Student: The target is a DUF6036 family nucleotidyltransferase from Salinicoccus: MHKFYKDAIERYEMLDEMLEEAGISDVEIIIIGGEAGRTLLGEDKYRSTIDIDFISEQDLQSETIKIITNVGLELVGVSETPPPEDMQKKYPVSFKNLTVYYPSIEDFALTKLMSVRGKDEEDLINYPILDGCNLKEIRERIEEYKSYIVSDKNPDYNFKKLDEYIEKRRLIE

The starting minibinder is: NSASILEILIALLKKIKKAIREAYRAVYEMVKAKEEKGDDEDEEEAEKLEEELKELLKLYTAAKNASKAVKEELKEAKQ

A model of the two together, with the target as the first chain:
Amino acid sequence: MHKFYKDAIERYEMLDEMLEEAGISDVEIIIIGGEAGRTLLGEDKYRSTIDIDFISEQDLQSETIKIITNVGLELVGVSETPPPEDMQKKYPVSFKNLTVYYPSIEDFALTKLMSVRGKDEEDLINYPILDGCNLKEIRERIEEYKSYIVSDKNPDYNFKKLDEYIEKRRLIE
Amino acid sequence: NSASILEILIALLKKIKKAIREAYRAVYEMVKAKEEKGDDEDEEEAEKLEEELKELLKLYTAAKNASKAVKEELKEAKQ
């Protein structure tokens, strides 16, 4: 049920031309954060800032990152969970020098579940994110990621309330 | 002499695209600054500026498409 938004696509088009002018090709990015949510859920209001967050499996050079940030895309740090290599590359938008991917709805949900932020908790409750997920996959990946990146000592991690979020979603639906 | 007119138009469109990118960057920074402050007046102004960003993106795409069309016409003219 994903929806591409014209303003984002036009931004990617401008980026592609800037990459071509610089002689840079074969750039691949995965959109995350608010723009991923807007696209995956088809929810026009699911965006808090004009920044488009991204990650990449590639070892992007600083020149490439600078060009990308000039159009308002922001590279998220290497501590992102799920890590870039675990994210699906769905819904490709292909240009001459750039391919833009989106994650799965499960990947998107996990970025919020492996977070301590209250805003991510609010999103899990107020939007049908978990409703679209394979919950068996979600539970298995939570157990895996606890051992890799996320410290178990912080009781505020959202994944500790997964069953609460599922019940709250069921009552809203 | 139509090839020379087409070459002038390509150069002009290149300058227009560059000007649009510069305007986009400037307006983008204004939106970021107003979003960080969080005042009600700043949020309303940020929304107006976000609509300007969308218009600048449309203009950029139009200039890109025009430039592509002129380049194809020039290529045919040189054959």

Tutor: All structures and binding outcomes here come from computed models of the complex, not from measurements.

Student: In the first trial, what are R25K, K54E and K58D together likely to do to binding?

Tutor: Likely diminish it. In the parent sequence, R25 hydrogen-bonds to the backbone of target T69, K54 rests against target D7, and K58 grazes target E10. The variant cannot be placed reliably on the target. Putting acids beside D7 and E10 may cause repulsion, but the loss of R25 could also matter. The parent sequence stays.

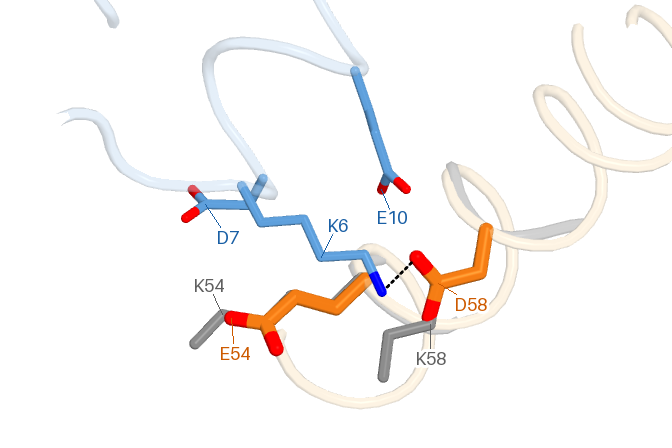
Binder K54E and K58D near target K6, D7 and E10, with old side chains in gray, new ones in orange and target residues in blue. Throughout, dashed lines are the polar contacts of just the one model drawn; the text goes by what most predictions agree on, which may be fewer bonds.

Student: Describe the change in predicted affinity resulting from R21T.

Tutor: Predicted affinity falls sharply, so R21 stays. From the binder's first helix, this arginine lies across target M14 and M18 and forms a salt bridge with target E21. Threonine leaves the binding mode uncertain, plausibly because it is short, uncharged and less suited to a helix.

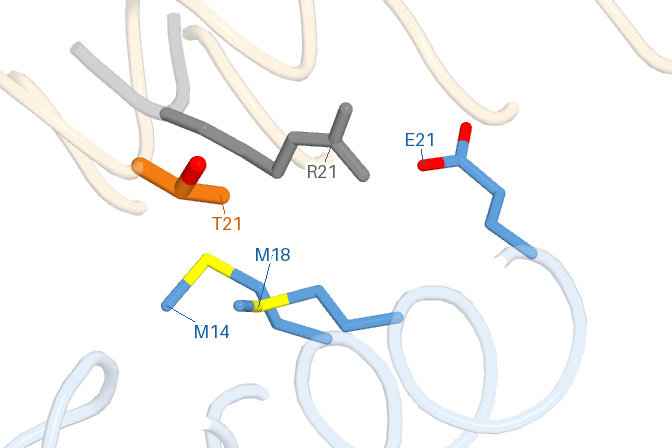
Binder R21T with target M14, M18 and E21.

Student: Assume R25Y were introduced. Is binding predicted to drop?

Tutor: Yes, it's predicted to drop, and the substitution is discarded. Tyrosine yields no dependable arrangement of the complex. Since the lysine variant also fares worse, arginine's long reach to the backbone of target T69 may be useful.

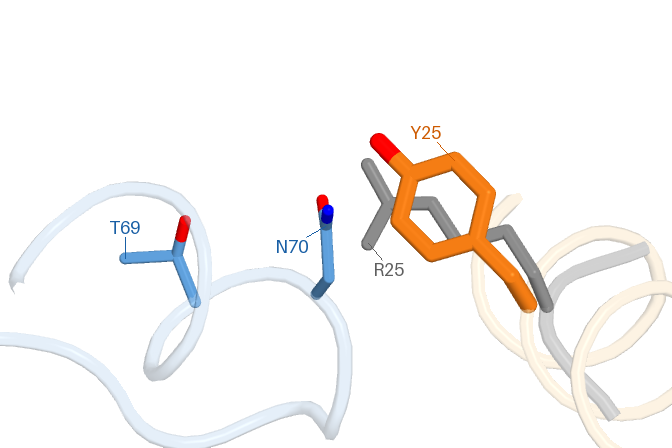
Binder R25Y with target T69 and N70.

Student: Do Y24M, L53E and L57V together weaken binding?

Tutor: Yes, severely, the models suggest, and none is kept. Binder Y24 sits against target M14 and V71, hydrogen-bonding to R11 and the V71 backbone. On the binder's second helix, L57 nestles among target D7, E10, R11 and M14, while L53 only brushes target I50. The variant has no clear placement. Disturbed packing around M14 is a reasonable guess, though no single substitution can be blamed.

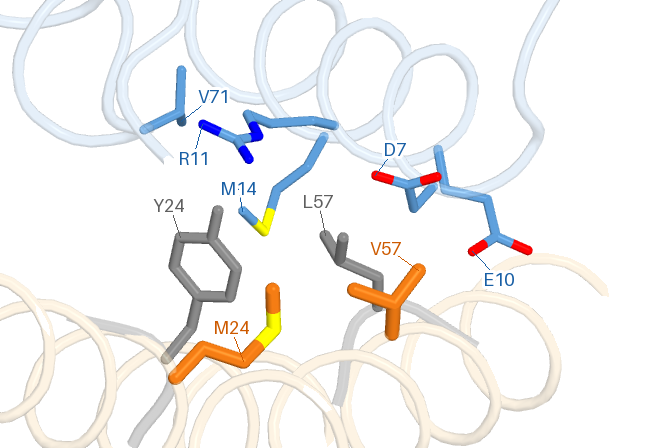
Binder Y24M and L57V, overlaid on the parent's pose, with target D7, E10, R11, M14 and V71.

Student: What's Y60H likely to do to binding?

Tutor: Likely enhance it. Binder Y60 packs against target M14 and E17 and hydrogen-bonds to E17. Histidine keeps the packing without that bond, while binder E35 gains contact with target I50, including a backbone hydrogen bond. The smaller ring may let the binder settle differently. Y60H joins the parent sequence.

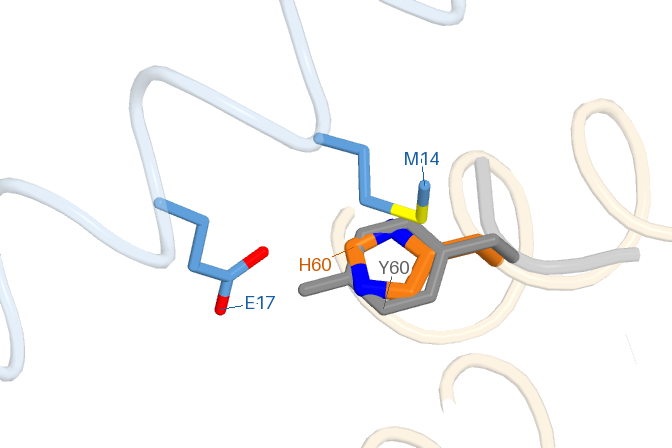
Binder Y60H with target M14 and E17.

Student: How does predicted affinity change with R21I?

Tutor: It falls, so the parent sequence is unchanged. Isoleucine still covers target M14 and M18 but cannot form the salt bridge to target E21. Binder R25 picks up contact with target N70, while binder Y28 and E35 lose hydrogen bonds to the backbone of target G72 and I50. Together with the threonine result, this suggests position 21 benefits from both a greasy stem and a positive tip.

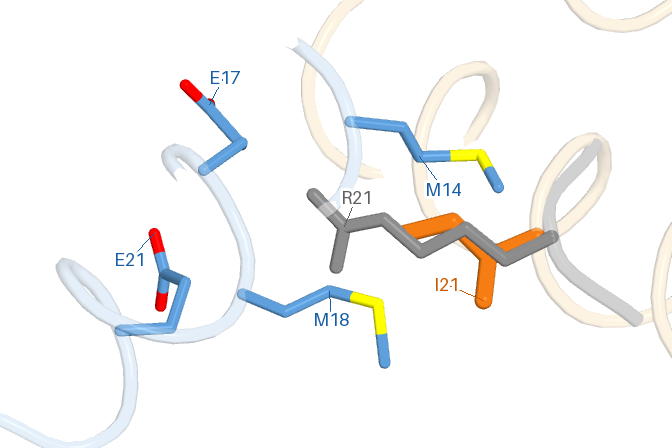
Binder R21I with target M14, E17, M18 and E21.

Student: Assume Y24M and L57K were introduced. Is binding predicted to drop?

Tutor: Yes, steeply, and both are set aside. The ring and the leucine that meet target M14 and R11 are replaced again, and again the complex is poorly defined. Lysine might suit target D7 and E10, but it would also sit near the positive R11. Both variants at position 57 include Y24M, so the effects cannot be separated.

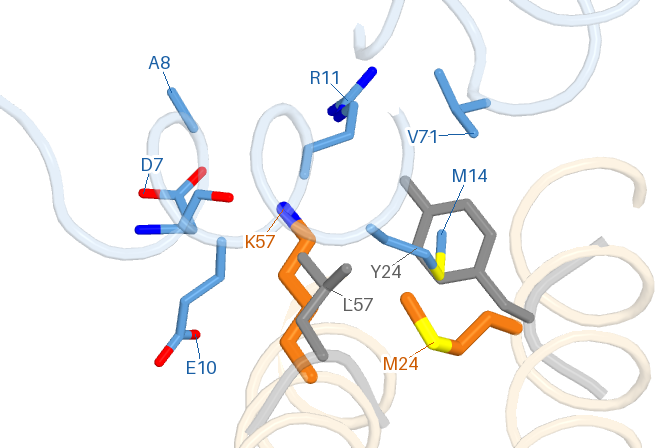
Binder L57K and Y24M, overlaid on the parent's pose, with target D7, A8, E10, R11, M14 and V71.

Student: Do T61S and K71E together weaken binding?

Tutor: No, they're predicted to strengthen it greatly, and both enter the parent sequence. Binder S61 keeps threonine's hydrogen bond to target E13 and now also fits against target E10. Binder position 71 makes no lasting contact as either residue, and binder K17 loses its packing against target E17. Serine may allow a closer fit, but these contacts don't explain so large a gain, and neither substitution is tested alone.

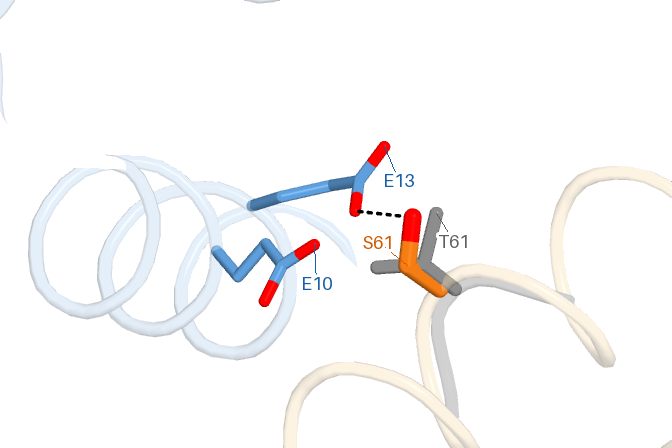
Binder T61S with target E10 and E13.

Student: What's K64Y likely to do to binding?

Tutor: Likely little or nothing, so it isn't adopted here. Binder K64 lies along target E13 and E17, with a salt bridge to E13. Tyrosine gives up that bridge but extends the packing to target D16 and hydrogen-bonds to it. Elsewhere, binder K17 regains its packing, while binder Y24 and Y28 lose bonds to the backbone of target V71 and G72. The gains and losses may cancel.

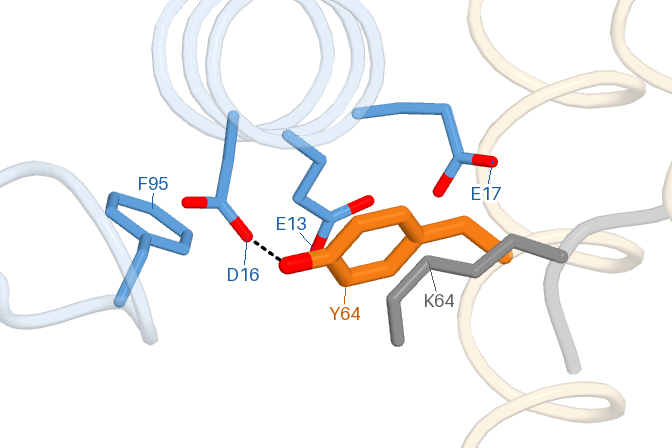
Binder K64Y with target E13, D16, E17 and F95.

Student: Describe the change in predicted affinity resulting from K17M, K58H and K64Y together.

Tutor: Predicted affinity rises, and the parent sequence takes all three. Binder M17 packs against target E17 in place of lysine's salt bridge, and binder K14 now pairs with that glutamate. H58 hydrogen-bonds to target E10 through both side chain and backbone, where lysine hardly reached it. Y64 again bonds to target D16.

Binder K68 also gains a salt bridge to target E20, although binder E71 comes close to that like charge, and binder Y24, Y28 and E35 lose bonds to the target's backbone. Since K64Y alone makes little difference, the gain probably needs at least one of the other substitutions.

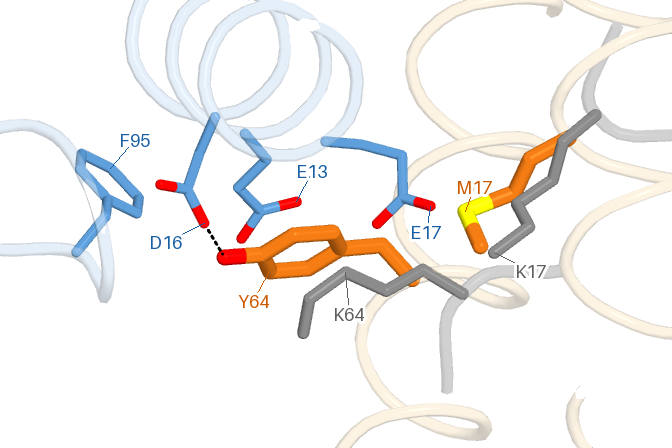
Binder K64Y and K17M with target E13, D16, E17 and F95.

Student: Assume R25E and Y28Q were introduced. Is binding predicted to drop?

Tutor: Yes, it's predicted to drop a long way, and neither is retained. Binder R25 now only skims target N70, but binder Y28 lies against target I50 and G72 and hydrogen-bonds to D51. The variant finds no convincing position. Glutamine may be a poor replacement for a broad ring against these loops, though the charge reversal at 25 could contribute.

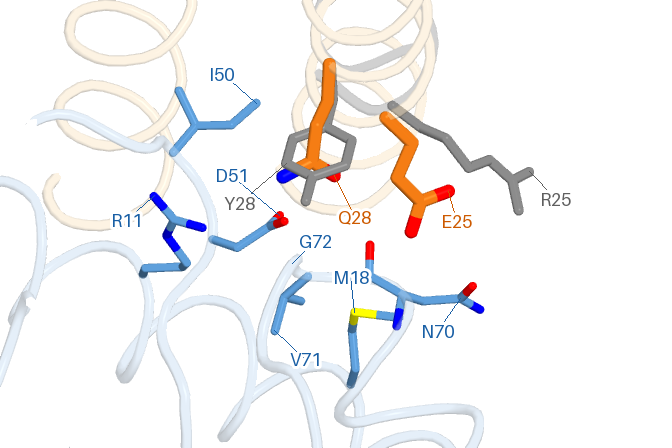
Binder Y28Q and R25E, overlaid on the parent's pose, with target R11, M18, I50, D51, N70, V71 and G72.

Student: Do Y24F and K68L together weaken binding?

Tutor: No, predicted binding looks unaffected, and the parent sequence stands. By now binder Y24 only packs against target M14. Phenylalanine does that too and reaches target V71, suggesting the hydroxyl is dispensable here. L68 loses lysine's salt bridge to target E20 and scarcely touches target K96, which binder E71 now pairs with, perhaps in compensation.

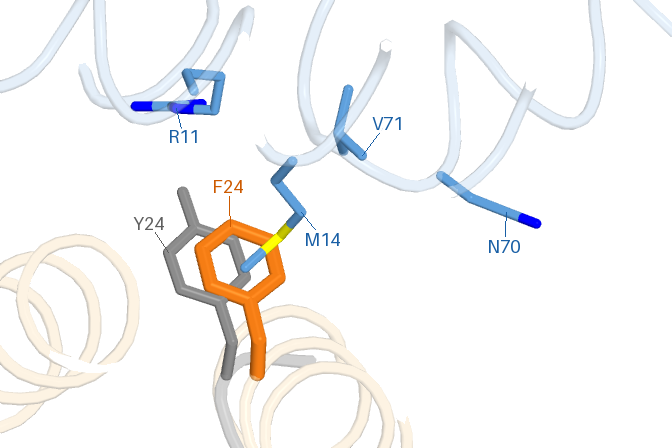
Binder Y24F with target R11, M14, N70 and V71.

Student: What are S61A and N65H likely to do to binding?

Tutor: Likely nothing much, so neither carries forward. Binder A61 still fits against target E10 but loses serine's hydrogen bond to target E13. Binder H65 packs against E13 and hydrogen-bonds to it, where asparagine made only glancing contact. The bond seems able to move one helical turn along the binder.

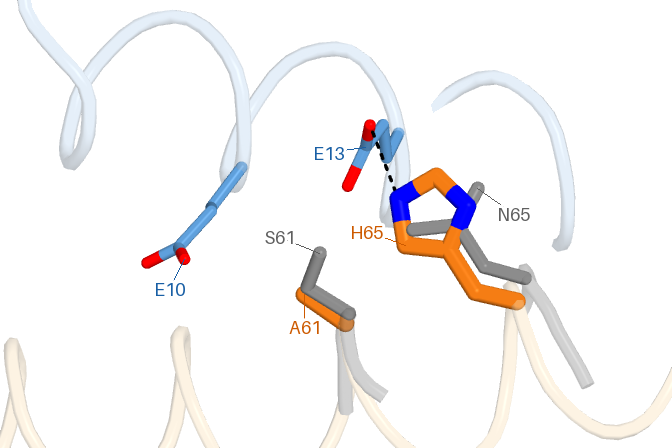
Binder S61A and N65H with target E10 and E13.

Student: How does predicted affinity change with R21G, Y64F and E71Y?

Tutor: It falls heavily, leaving the parent sequence as it is. Glycine removes the binder side chain that spans target M14, M18 and E21, and can destabilize a helix. F64 lacks the hydroxyl that bonds to target D16, while Y71 removes a like charge near target E20. No trustworthy arrangement emerges. Earlier trials make R21G the main suspect, though it isn't isolated.

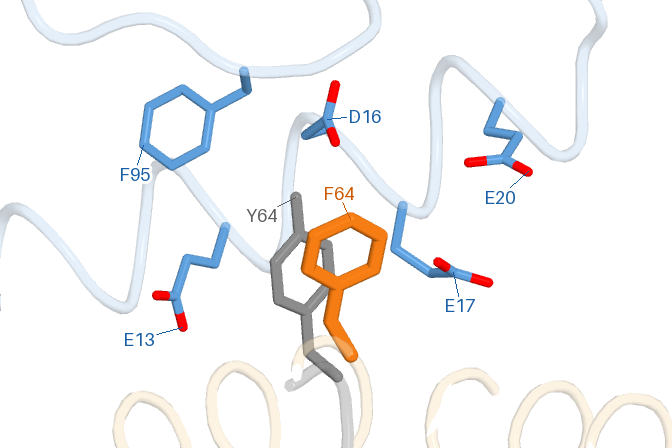
Binder Y64F, overlaid on the parent's pose, with target E13, D16, E17, E20 and F95.

Student: Assume H58N and Y64R were introduced. Is binding predicted to drop?

Tutor: No, it's predicted to stay about level, and they aren't taken up. Binder N58 reproduces histidine's hydrogen bonds to target E10. R64 trades tyrosine's hydrogen bond for salt bridges with target E13, D16 and E17, while binder K68 loses its bridge to target E20. This acidic patch appears to accept either chemistry.

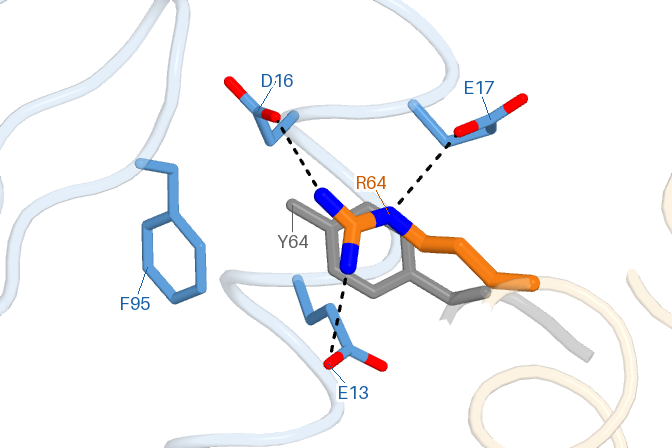
Binder Y64R with target E13, D16, E17 and F95.

Student: Which design comes out best overall?

Tutor: The one carrying K17M, K58H, Y60H, T61S, K64Y and K71E. It has a confidently modelled interface and is predicted to bind far better than the start: NSASILEILIALLKKIMKAIREAYRAVYEMVKAKEEKGDDEDEEEAEKLEEELKELLHLHSAAYNASKAVEEELKEAKQ

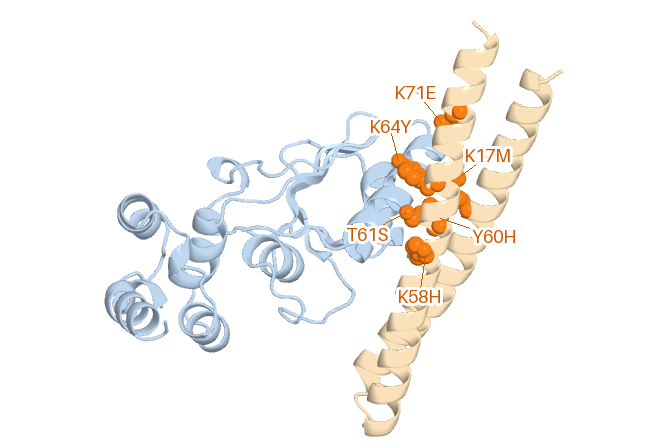
The final complex, with the target in pale blue, the binder in pale orange and side chains that differ from the start as orange spheres.

Student: What does this target want from a binder?

Tutor: The predictions favor nonpolar packing around target M14, with polar partners for the surrounding acids. The clearest preference is arginine at binder position 21, covering target M14 and M18 and pairing with E21. They also support keeping an aromatic ring at 24, leucine at 57, and tyrosine at 28 against the target's loops, though that evidence comes from combined substitutions.

Along the target's acidic helix, they favor histidine over tyrosine at binder position 60, and designs with a small residue at 61 and histidine or asparagine at 58 to bond with target E10. Position 64 accepts tyrosine, lysine or arginine. They argue against replacing binder R21 or R25, stripping the ring and leucine that meet target M14, or placing acids opposite target D7 and E10.